# Editing a minibinder against ribosomal protein L7Ae

The target was ribosomal protein L7Ae from Alicyclobacillus, a member of a family of RNA-binding proteins. Its site comprised a short strand, an alanine-rich helix and neighbouring helices bearing charged and aromatic side chains. The binder, 93 residues long, met this surface with its first and third helices.

Target sequence: MPNRTFDRNRCLQQLGLARRASALLVGTDAVLAGLAAGSALQVWLAVDAGTNVTKKIRDKCAFYHKPLVQSLSRKELGEALGRSQVVVVAVTNPGFAASLQNALGESDGGVLFDKTESV

Starting binder: DFKKLYKKLIKFFKKFIKKSSELGEDFKDEDDDAYIEFYDFMKNNKSSFYSFINKAIKENDPEQIERLKDLKKYFEKLFRKYERRVRRRRRRR

The predicted pose of the binder on its target:
């Protein structure tokens, strides 16, 4: 099992660049609409998002077969976008989606996944 | 031709969703003419969009019906948010 580290600063930098390039949808309603319209390619949901929004975003990402990343807090997503807090964003450009996947390393959202198995 | 209308509808939704996302709280008054122009475009085309969506819901399979219901729901939500911002802007003039 490779032990690749999540590059938080690279993720924040790439998300900021994506916003400035108009390649980012910001906010729950815009992300949900982007999933339905097909423009959302990769969704980043805050790890500390509320239960209702988390379920809604997870369900729709699964329905539309889009990757969902939960590796940053609302404050960290806000930092990337020059705002106080951001709950969810969607990447709409394949180049940025690939760059962000590379910055995540080999696991989505930071390698804490082994503790969530039920069976 | 439903396929052509659906493609045009999706293209407009993508543009609308992107613009609405860019005009959140970080977009104060600096692009008001573009903001108002886009709101007027949506307002003038709202009935046509709902007519297209409702007809498409009657004519499609279950998976496309769910997508179309989502598009209709989120168009209405974003339109209401956008309308509120524009009405505040216009009252100041």
């Amino acid at each position: 099992m490779p032990n690749r580290t999540f590059d938080r600063n690279r993720c924040l930098q790439q998300l900021g660049l994506a916003r400035r390039a108009s390649a980012l949808l910001v906010g729950t309603d815009a992300v949900l609409a982007g999933l339905a319209a097909g423009s959302a390619l990769q969704v980043w949901l805050a790890v500390d998002a509320g239960t209702n929004v988390t379920k809604k975003i997870r369900d729709k990402c699964a329905f539309y077969h889009k990757p969902l990343v939960q590796s940053l807090s609302r404050k960290e997503l806000g930092e990337a976008l020059g705002r106080s807090q951001v709950v969810v964003v969607a990447v709409t450009n394949p180049g940025f989606a690939a760059s962000l996947q590379n910055a995540l390393g080999e696991s989505d959202g930071g390698v804490l996944f082994d503790k969530t198995e039920s069976v | 031709d439903f396929k052509k209308l659906y493609k045009k509808l999706i293209k407009f939704f993508k543009k609308f969703i992107k613009k609405s996302s860019e005009l959140g709280e970080d977009f104060k008054d600096e692009d008001d003419d573009a903001y108002i122009e886009f709101y007027d475009f949506m307002k003038n085309n709202k009935s046509s969009f709902y007519s297209f969506i409702n007809k498409a819901i009657k004519e499609n399979d279950p998976e496309q019906i769910e997508r179309l219901k989502d598009l209709k729901k989120y168009f209405e939500k974003l339109f209401r948010k956008y309308e509120r911002r524009v009405r505040r802007r216009r009252r100041r003039r």

Every structure and binding outcome here was predicted by modelling, and none was measured. In each round a script edited the parent sequence, meaning the best binder so far. Residues belong to the binder unless described as the target's.

## The two helices and their flanks

Round 1 changed Lys14 to Arg in helix 1, and Arg67 to Leu and Tyr74 to Lys in helix 3. Lys14 had rested on target Ala37 and Ser39, and Tyr74 on target Leu32 and Ala33, while Arg67 had hydrogen-bonded to the backbone of target Ala36. With these edits applied, predicted binding weakened sharply. No reliable binding arrangement emerged, so the cause remained open.

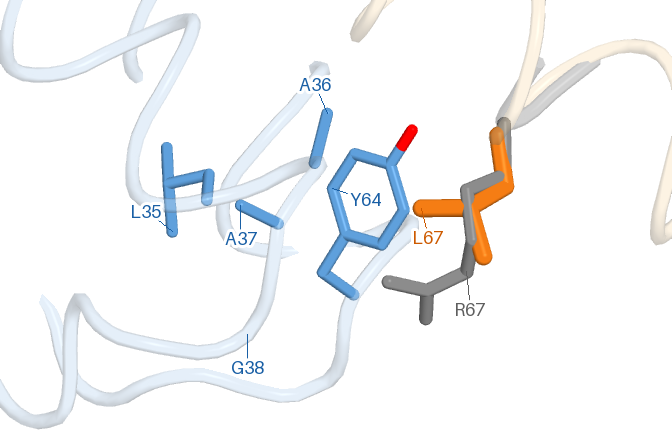
Arg67 to Leu, overlaid on the parent's pose near target Ala36 and Tyr64, with the old side chain gray, the new one orange and target residues blue. These views use one predicted model apiece and draw its polar contacts as dashes; only those that persist from model to model count as bonds in the text.

Round 2 changed helix 1 by Ile10 to Thr, Ser21 to Thr and Glu22 to Tyr. Ile10 had grazed target Ala37, Ser21 had touched target Leu25 and hydrogen-bonded to the target's Val26 backbone, and Glu22 had bonded to target Ser22. What followed was impaired binding in the model. Thr10 settled against target Ala37 as Lys14 left it, Thr21 bonded to the backbone of target Leu24 instead, and Tyr22 found no lasting partner. Losing the original hydrogen bonds may have contributed.

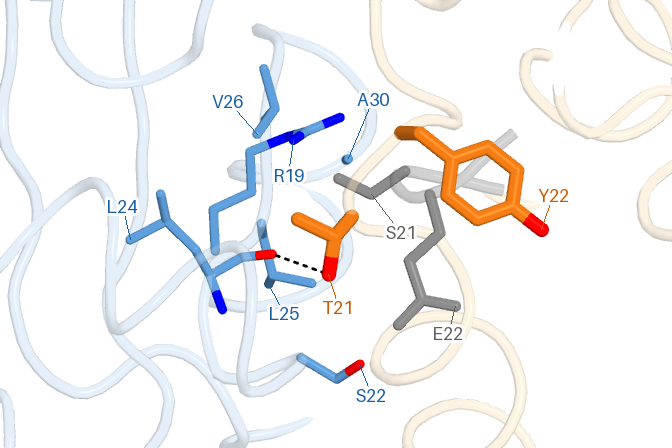
Ser21 to Thr and Glu22 to Tyr, beside target Ser22, Leu24 and Val26.

Round 3 combined Ile17 to Tyr, Glu66 to Leu and Tyr74 to Phe. Ile17, in helix 1, had lain against target Leu25 and Ala33, sharing the latter with Tyr74. Glu66, in helix 3, had formed a salt bridge with target Lys60. In silico, the combination lowered affinity greatly, and the binder could not be placed with confidence. Tyrosine may have been too large for position 17, though the edits were not separated.

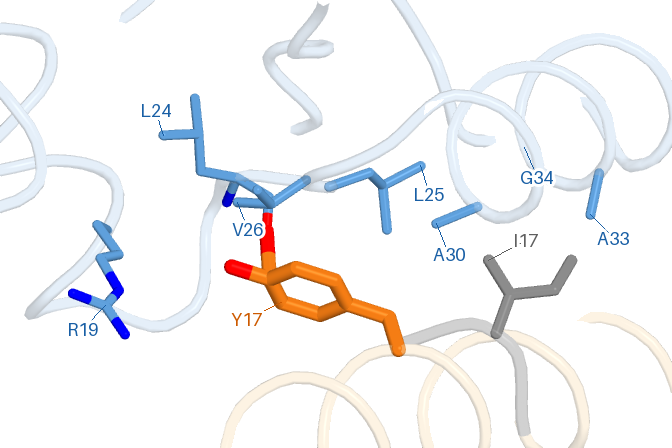
Ile17 to Tyr, near target Leu25, Ala30 and Ala33.

Round 4 changed only Arg67 to Gln. Besides its backbone hydrogen bond, the arginine had leaned on target Ala36 and Tyr64. Next to the parent sequence, the variant was predicted to bind about equally well. Glutamine kept the bond and the tyrosine contact, suggesting that a neutral donor could stand in for a charged one. The edit was not kept.

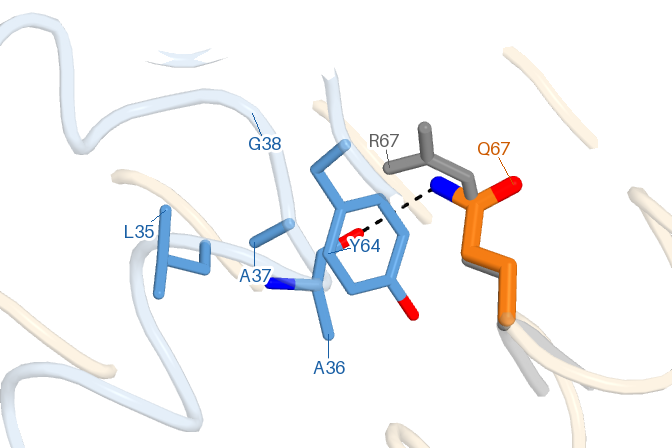
Arg67 to Gln, beside target Ala36 and Tyr64.

Round 5 brought Ile17 to Phe, Glu22 to Phe and Tyr74 to Leu, replacing side chains that had covered target Leu25, Leu32 and Ala33 and bonded to target Ser22. The set severely impaired modelled binding. There was no dependable pose to inspect, although crowding at position 17 was again plausible.

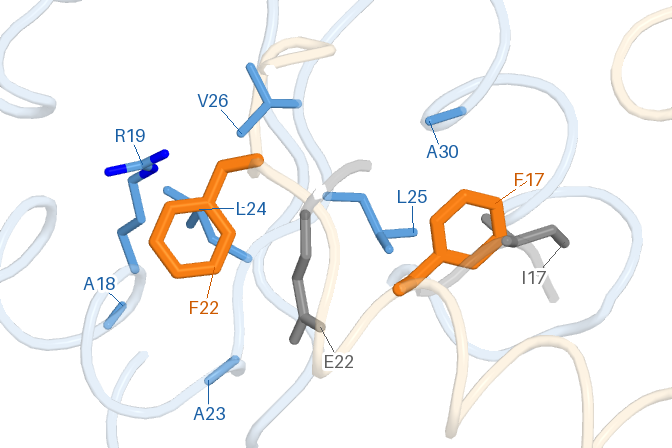
Ile17 to Phe and Glu22 to Phe, overlaid on the parent's pose near target Arg19, Leu24 and Leu25.

Round 6 made Ile10 to Val at the fringe by target Ala37, Glu66 to Tyr at the bridge to target Lys60, and Tyr74 to Met over target Leu32 and Ala33. Together they greatly weakened predicted binding. The complex was too uncertain for its contacts to explain why.

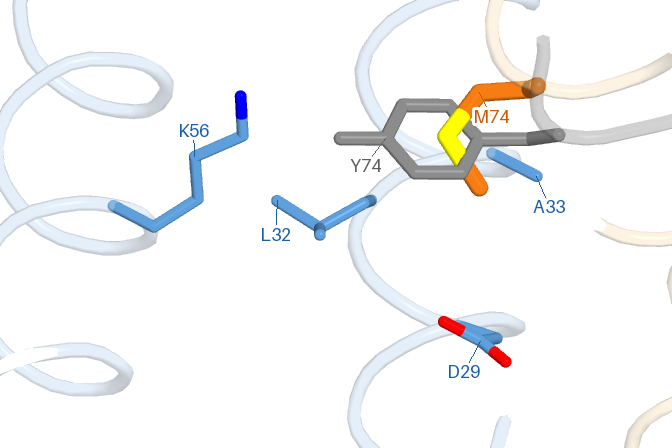
Tyr74 to Met, near target Asp29, Leu32 and Ala33.

## Along helix 3

Round 7 changed Ile65 to Lys, at a position with no regular target contact. With this applied, computed binding persisted essentially unchanged. The lysine did not engage the target either, which probably explained the indifference, and the parent sequence stayed.

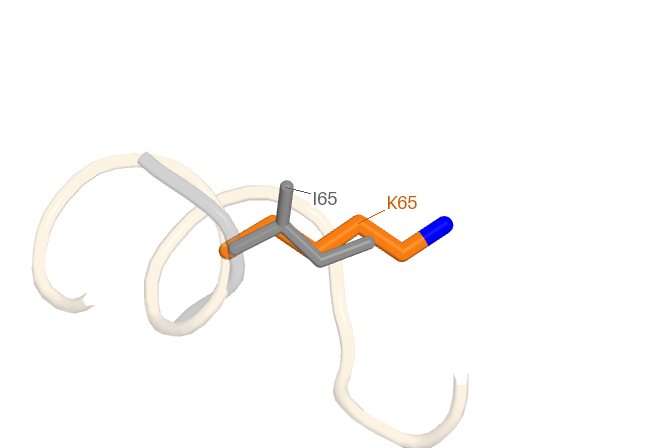
Ile65 to Lys, with no target residue near enough to draw.

Round 8 altered the binder by Glu66 to Thr, removing the carboxylate paired with target Lys60 beside target Phe63. The prediction was no net effect on binding. Threonine still touched the phenylalanine, and the bridge seemed dispensable, perhaps because Asp70 also paired with that lysine. The parent sequence kept Glu66.

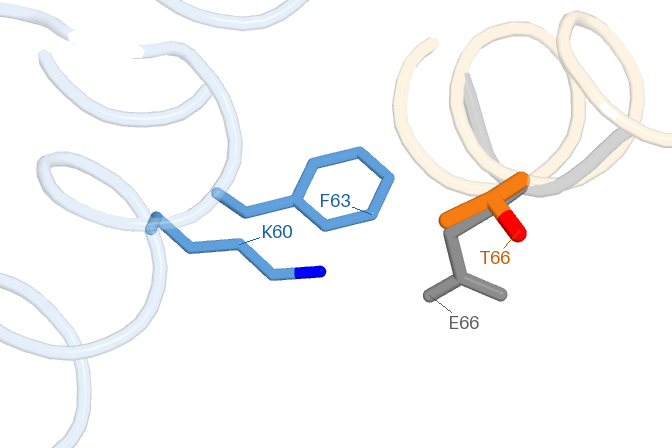
Glu66 to Thr, beside target Lys60 and Phe63.

Round 9 changed Arg67 to Phe, at the contact with target Ala36 and Tyr64. The calculation put affinity far lower and gave no trustworthy pose. Unlike arginine and glutamine, phenylalanine cannot donate a side-chain hydrogen bond to the target backbone. That was a likely reason, and one that would also fit the leucine in round 1.

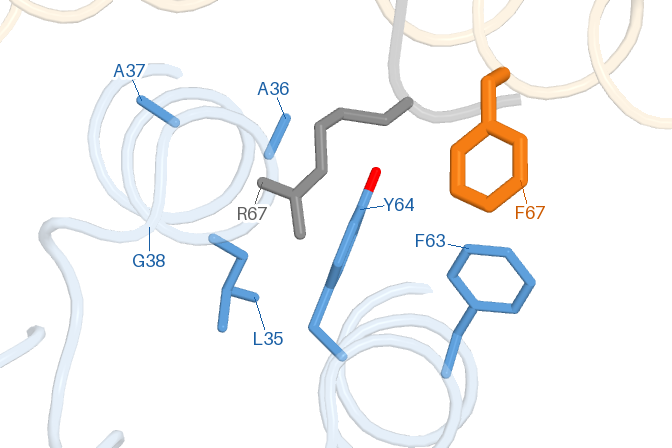
Arg67 to Phe, near target Ala36, Phe63 and Tyr64.

Round 10 changed Leu71 to Phe, where leucine had covered target Ala36 and Ala37. Compared with the parent sequence, the variant was expected to bind worse. The ring reached the same alanines, but Arg67 lost its packing against target Ala36. Alanines make a shallow surface, and the extra bulk may have disturbed the close fit.

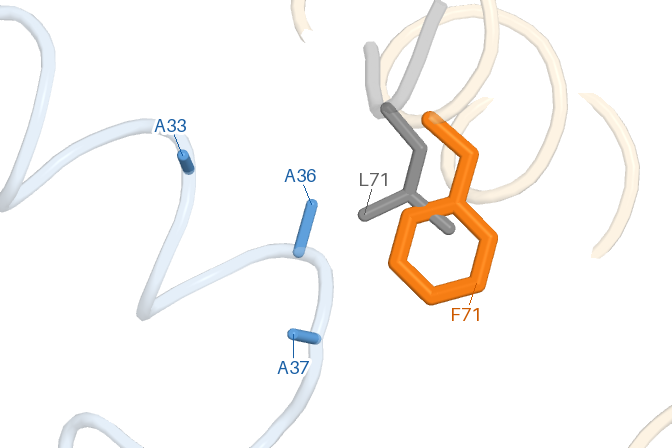
Leu71 to Phe, against target Ala33, Ala36 and Ala37.

## Helix 1 across the target's alanines and strand

Round 11 changed Lys14 to Val, where lysine had lain across target Ala37 and Ser39. This hardly moved predicted binding. Valine retained only the serine contact, so neither length nor charge appeared essential here. The edit was not carried forward.

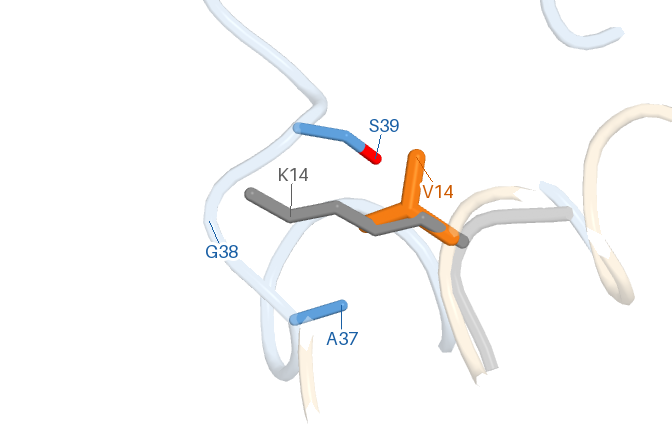
Lys14 to Val, beside target Ala37, Gly38 and Ser39.

Round 12 combined Ser21 to Ile, Glu22 to Asn and Tyr74 to Trp. The old residues had, respectively, bonded to target Val26, bonded to target Ser22 and covered target Leu32 and Ala33. These edits weakened modelled binding. Ile21 touched target Leu25 without a backbone bond, Asn22 bonded to target Arg19, and Trp74 lay on target Asp29 and Ala33. As in round 2, the lost bond to target Val26 was one suspect.

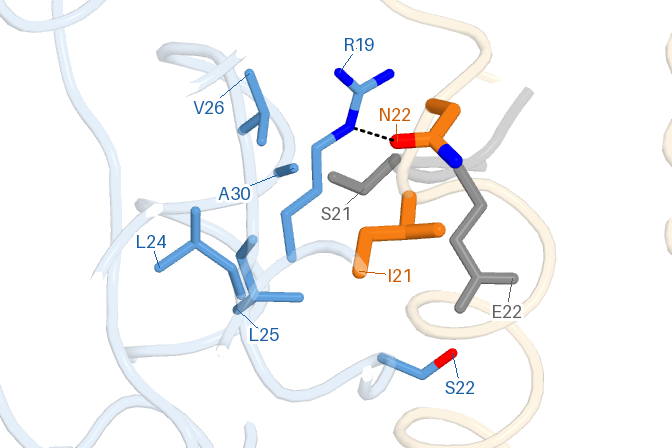
Ser21 to Ile and Glu22 to Asn, near target Arg19, Ser22, Leu25 and Val26.

Round 13 made Ile10 to Phe, Ile17 to Leu and Tyr74 to Leu, over the patch formed by target Leu25, Leu32, Ala33 and Ala37. With these applied, predicted binding weakened. Phe10 met target Ala37, Leu17 added target Ala30 and Gly34, and Leu74 met target Asp29 and Ala33. However, the binder shifted and Lys14 and Ser21 lost their packing, which may have outweighed the new contacts.

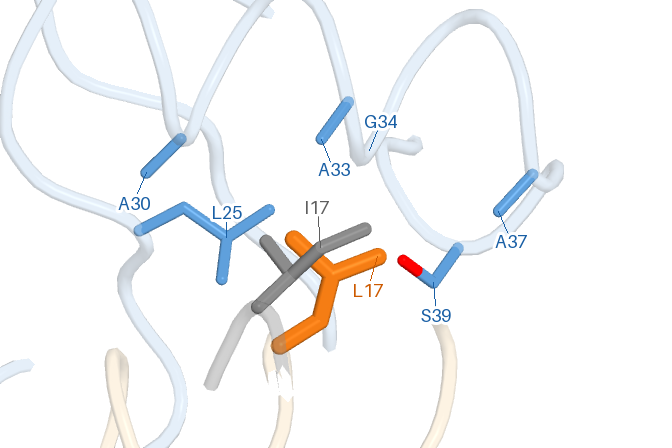
Ile17 to Leu, among target Leu25, Ala30, Ala33 and Gly34.

Round 14 changed the binder, still the starting sequence, by Ser21 to Asn, where serine had touched target Leu25 and bonded to the target's Val26 backbone. What followed was a large enhancement in predicted binding. Asparagine preserved those contacts and reached target Ala30. Elsewhere, Glu25 gained a salt bridge to target Arg19 and Leu71 met target Ala33, while Tyr74 left target Leu32. The longer amide probably filled the space better while still satisfying the strand's backbone. This became the parent sequence.

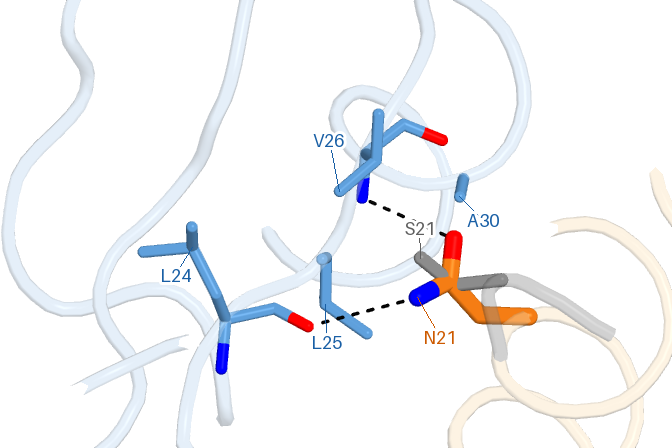
Ser21 to Asn, beside target Leu25, Val26 and Ala30.

Round 15 changed Ile10 to Leu, at the glancing contact with target Ala37. In silico, affinity stayed about the same. Leucine only brushed target Ala36 and Ala37, and new contacts from Lys14 to target Gly38 and Glu63 to target Phe63 brought no evident benefit. The edit was not adopted.

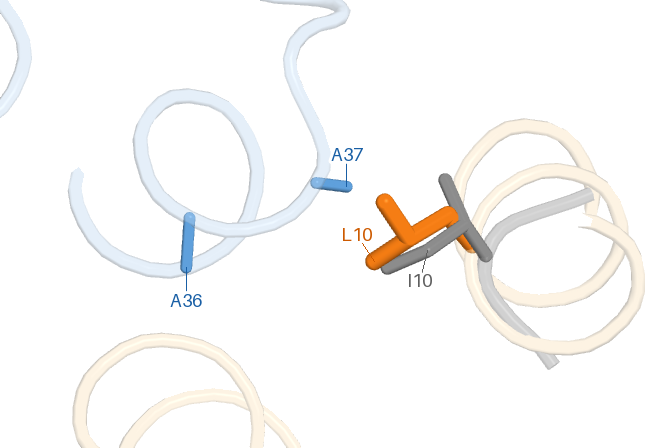
Ile10 to Leu, near target Ala36 and Ala37.

## The central patch and its charged rim

Round 16 combined Lys14 to Leu, Ile17 to Asp and Glu66 to Gln. Their target partners had been, respectively, Ala37, the Leu25 and Ala33 patch, and Lys60 with Phe63. Next to the parent sequence, the variant was predicted to bind far worse, and no convincing complex formed. Burying a carboxylate at position 17 seemed the likeliest cause, since the other positions had tolerated different single edits.

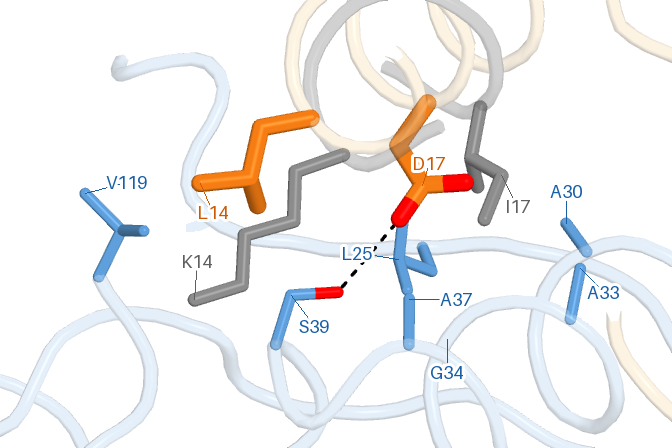
Ile17 to Asp and Lys14 to Leu, near target Leu25, Ala33 and Ala37.

Round 17 made Glu25 to Arg, Leu71 to Phe and Tyr74 to Leu. Glu25, in helix 1, had paired with target Arg19, touched target Val26 and bonded through its backbone to target Arg83. The others had covered the target's alanine-rich helix. The set badly impaired computed binding and left the pose unresolved. Repulsion between the arginines was plausible, and Phe71 had already been unfavorable alone.

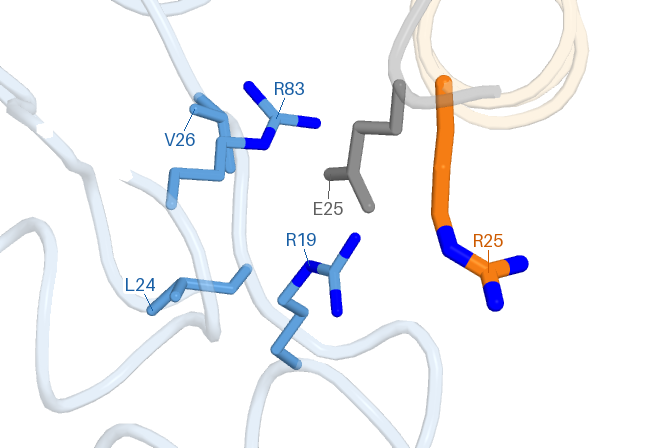
Glu25 to Arg, near target Arg19, Val26 and Arg83.

Round 18 combined Glu25 to Met, Phe27 to Ala and Lys77 to Asn. Glu25 had bridged to target Arg19, and Lys77, in helix 3, to target Asp29, while the loop residue Phe27 had no persistent target contact. These edits strengthened predicted binding. Met25 lay against target Arg19 and Val26 and kept the backbone bond to target Arg83. Ala27 stayed out of contact, and Asn77 merely skimmed target Asp29. Methionine's flexible, nonpolar chain may have repaid the lost bridges through packing, but no edit was tested alone. All three entered the parent sequence.

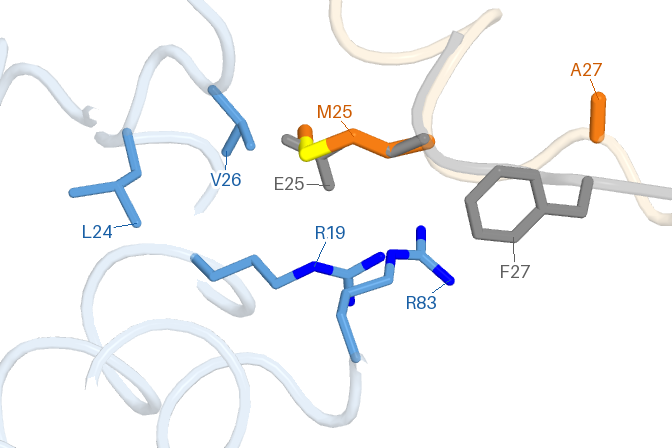
Glu25 to Met and Phe27 to Ala, with target Arg19, Val26 and Arg83.

Round 19 changed Ile17 to Val, trimming one carbon from the side chain on target Leu25 and Ala33. With this applied, modelled binding weakened greatly. Valine kept only the leucine contact. Although Ile10 now pressed on target Ala37, Asn21 lost target Leu25, Glu22 its bond to target Ser22, and Met25 its packing against target Arg19. Isoleucine's shape apparently helped seat much of helix 1, and it was retained.

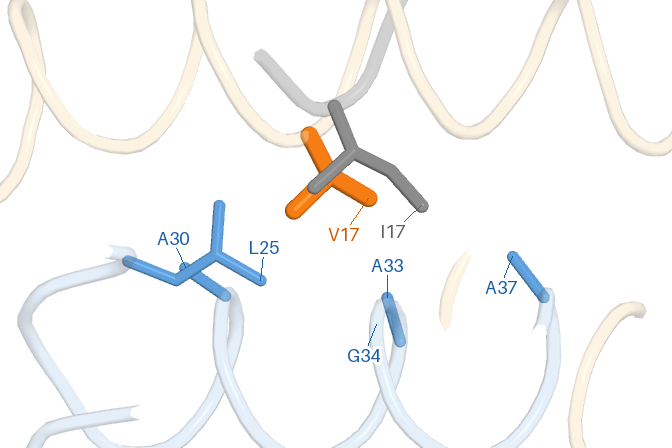
Ile17 to Val, near target Leu25 and Ala33.

## The whole interface

The best design came from round 18, carrying Ser21 to Asn, Glu25 to Met, Phe27 to Ala and Lys77 to Asn. It was predicted to bind far better than the start, with a confidently modelled interface.

Final binder: DFKKLYKKLIKFFKKFIKKSNELGMDAKDEDDDAYIEFYDFMKNNKSSFYSFINKAIKENDPEQIERLKDLKKYFENLFRKYERRVRRRRRRR

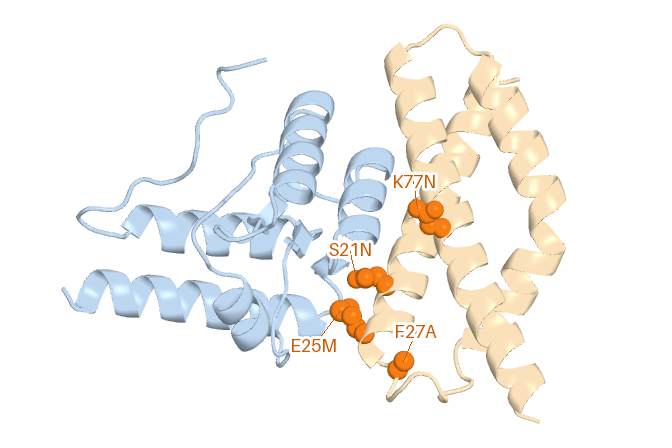
The final complex, with the target pale blue, the binder pale orange and side chains that differ from the start as orange spheres.

On helix 1, the predictions favored isoleucine at 17 against target Leu25 and Ala33, and asparagine at 21 bonding to the target's Val26 backbone. Every replacement at 17 fared worse, though only valine was tested alone. Methionine at 25 appeared to suit target Arg19 and Val26, with the credit shared among its companion edits.

On helix 3, they favored a hydrogen-bond donor at 67, either arginine or glutamine, and leucine at 71 over the target's alanines. Tyr74 seemed worth keeping, although it was only ever replaced alongside other edits. Asp70 engaged target Lys60 and Tyr64 but went untested. Positions 10, 14, 65 and 66 tolerated the single edits tried.

Overall, the models favored closely fitted nonpolar side chains and hydrogen bonds to the target backbone, while several salt bridges appeared expendable. They argued against phenylalanine at 67 or 71, reshaping or charging position 17, and giving up the strand hydrogen bond at 21.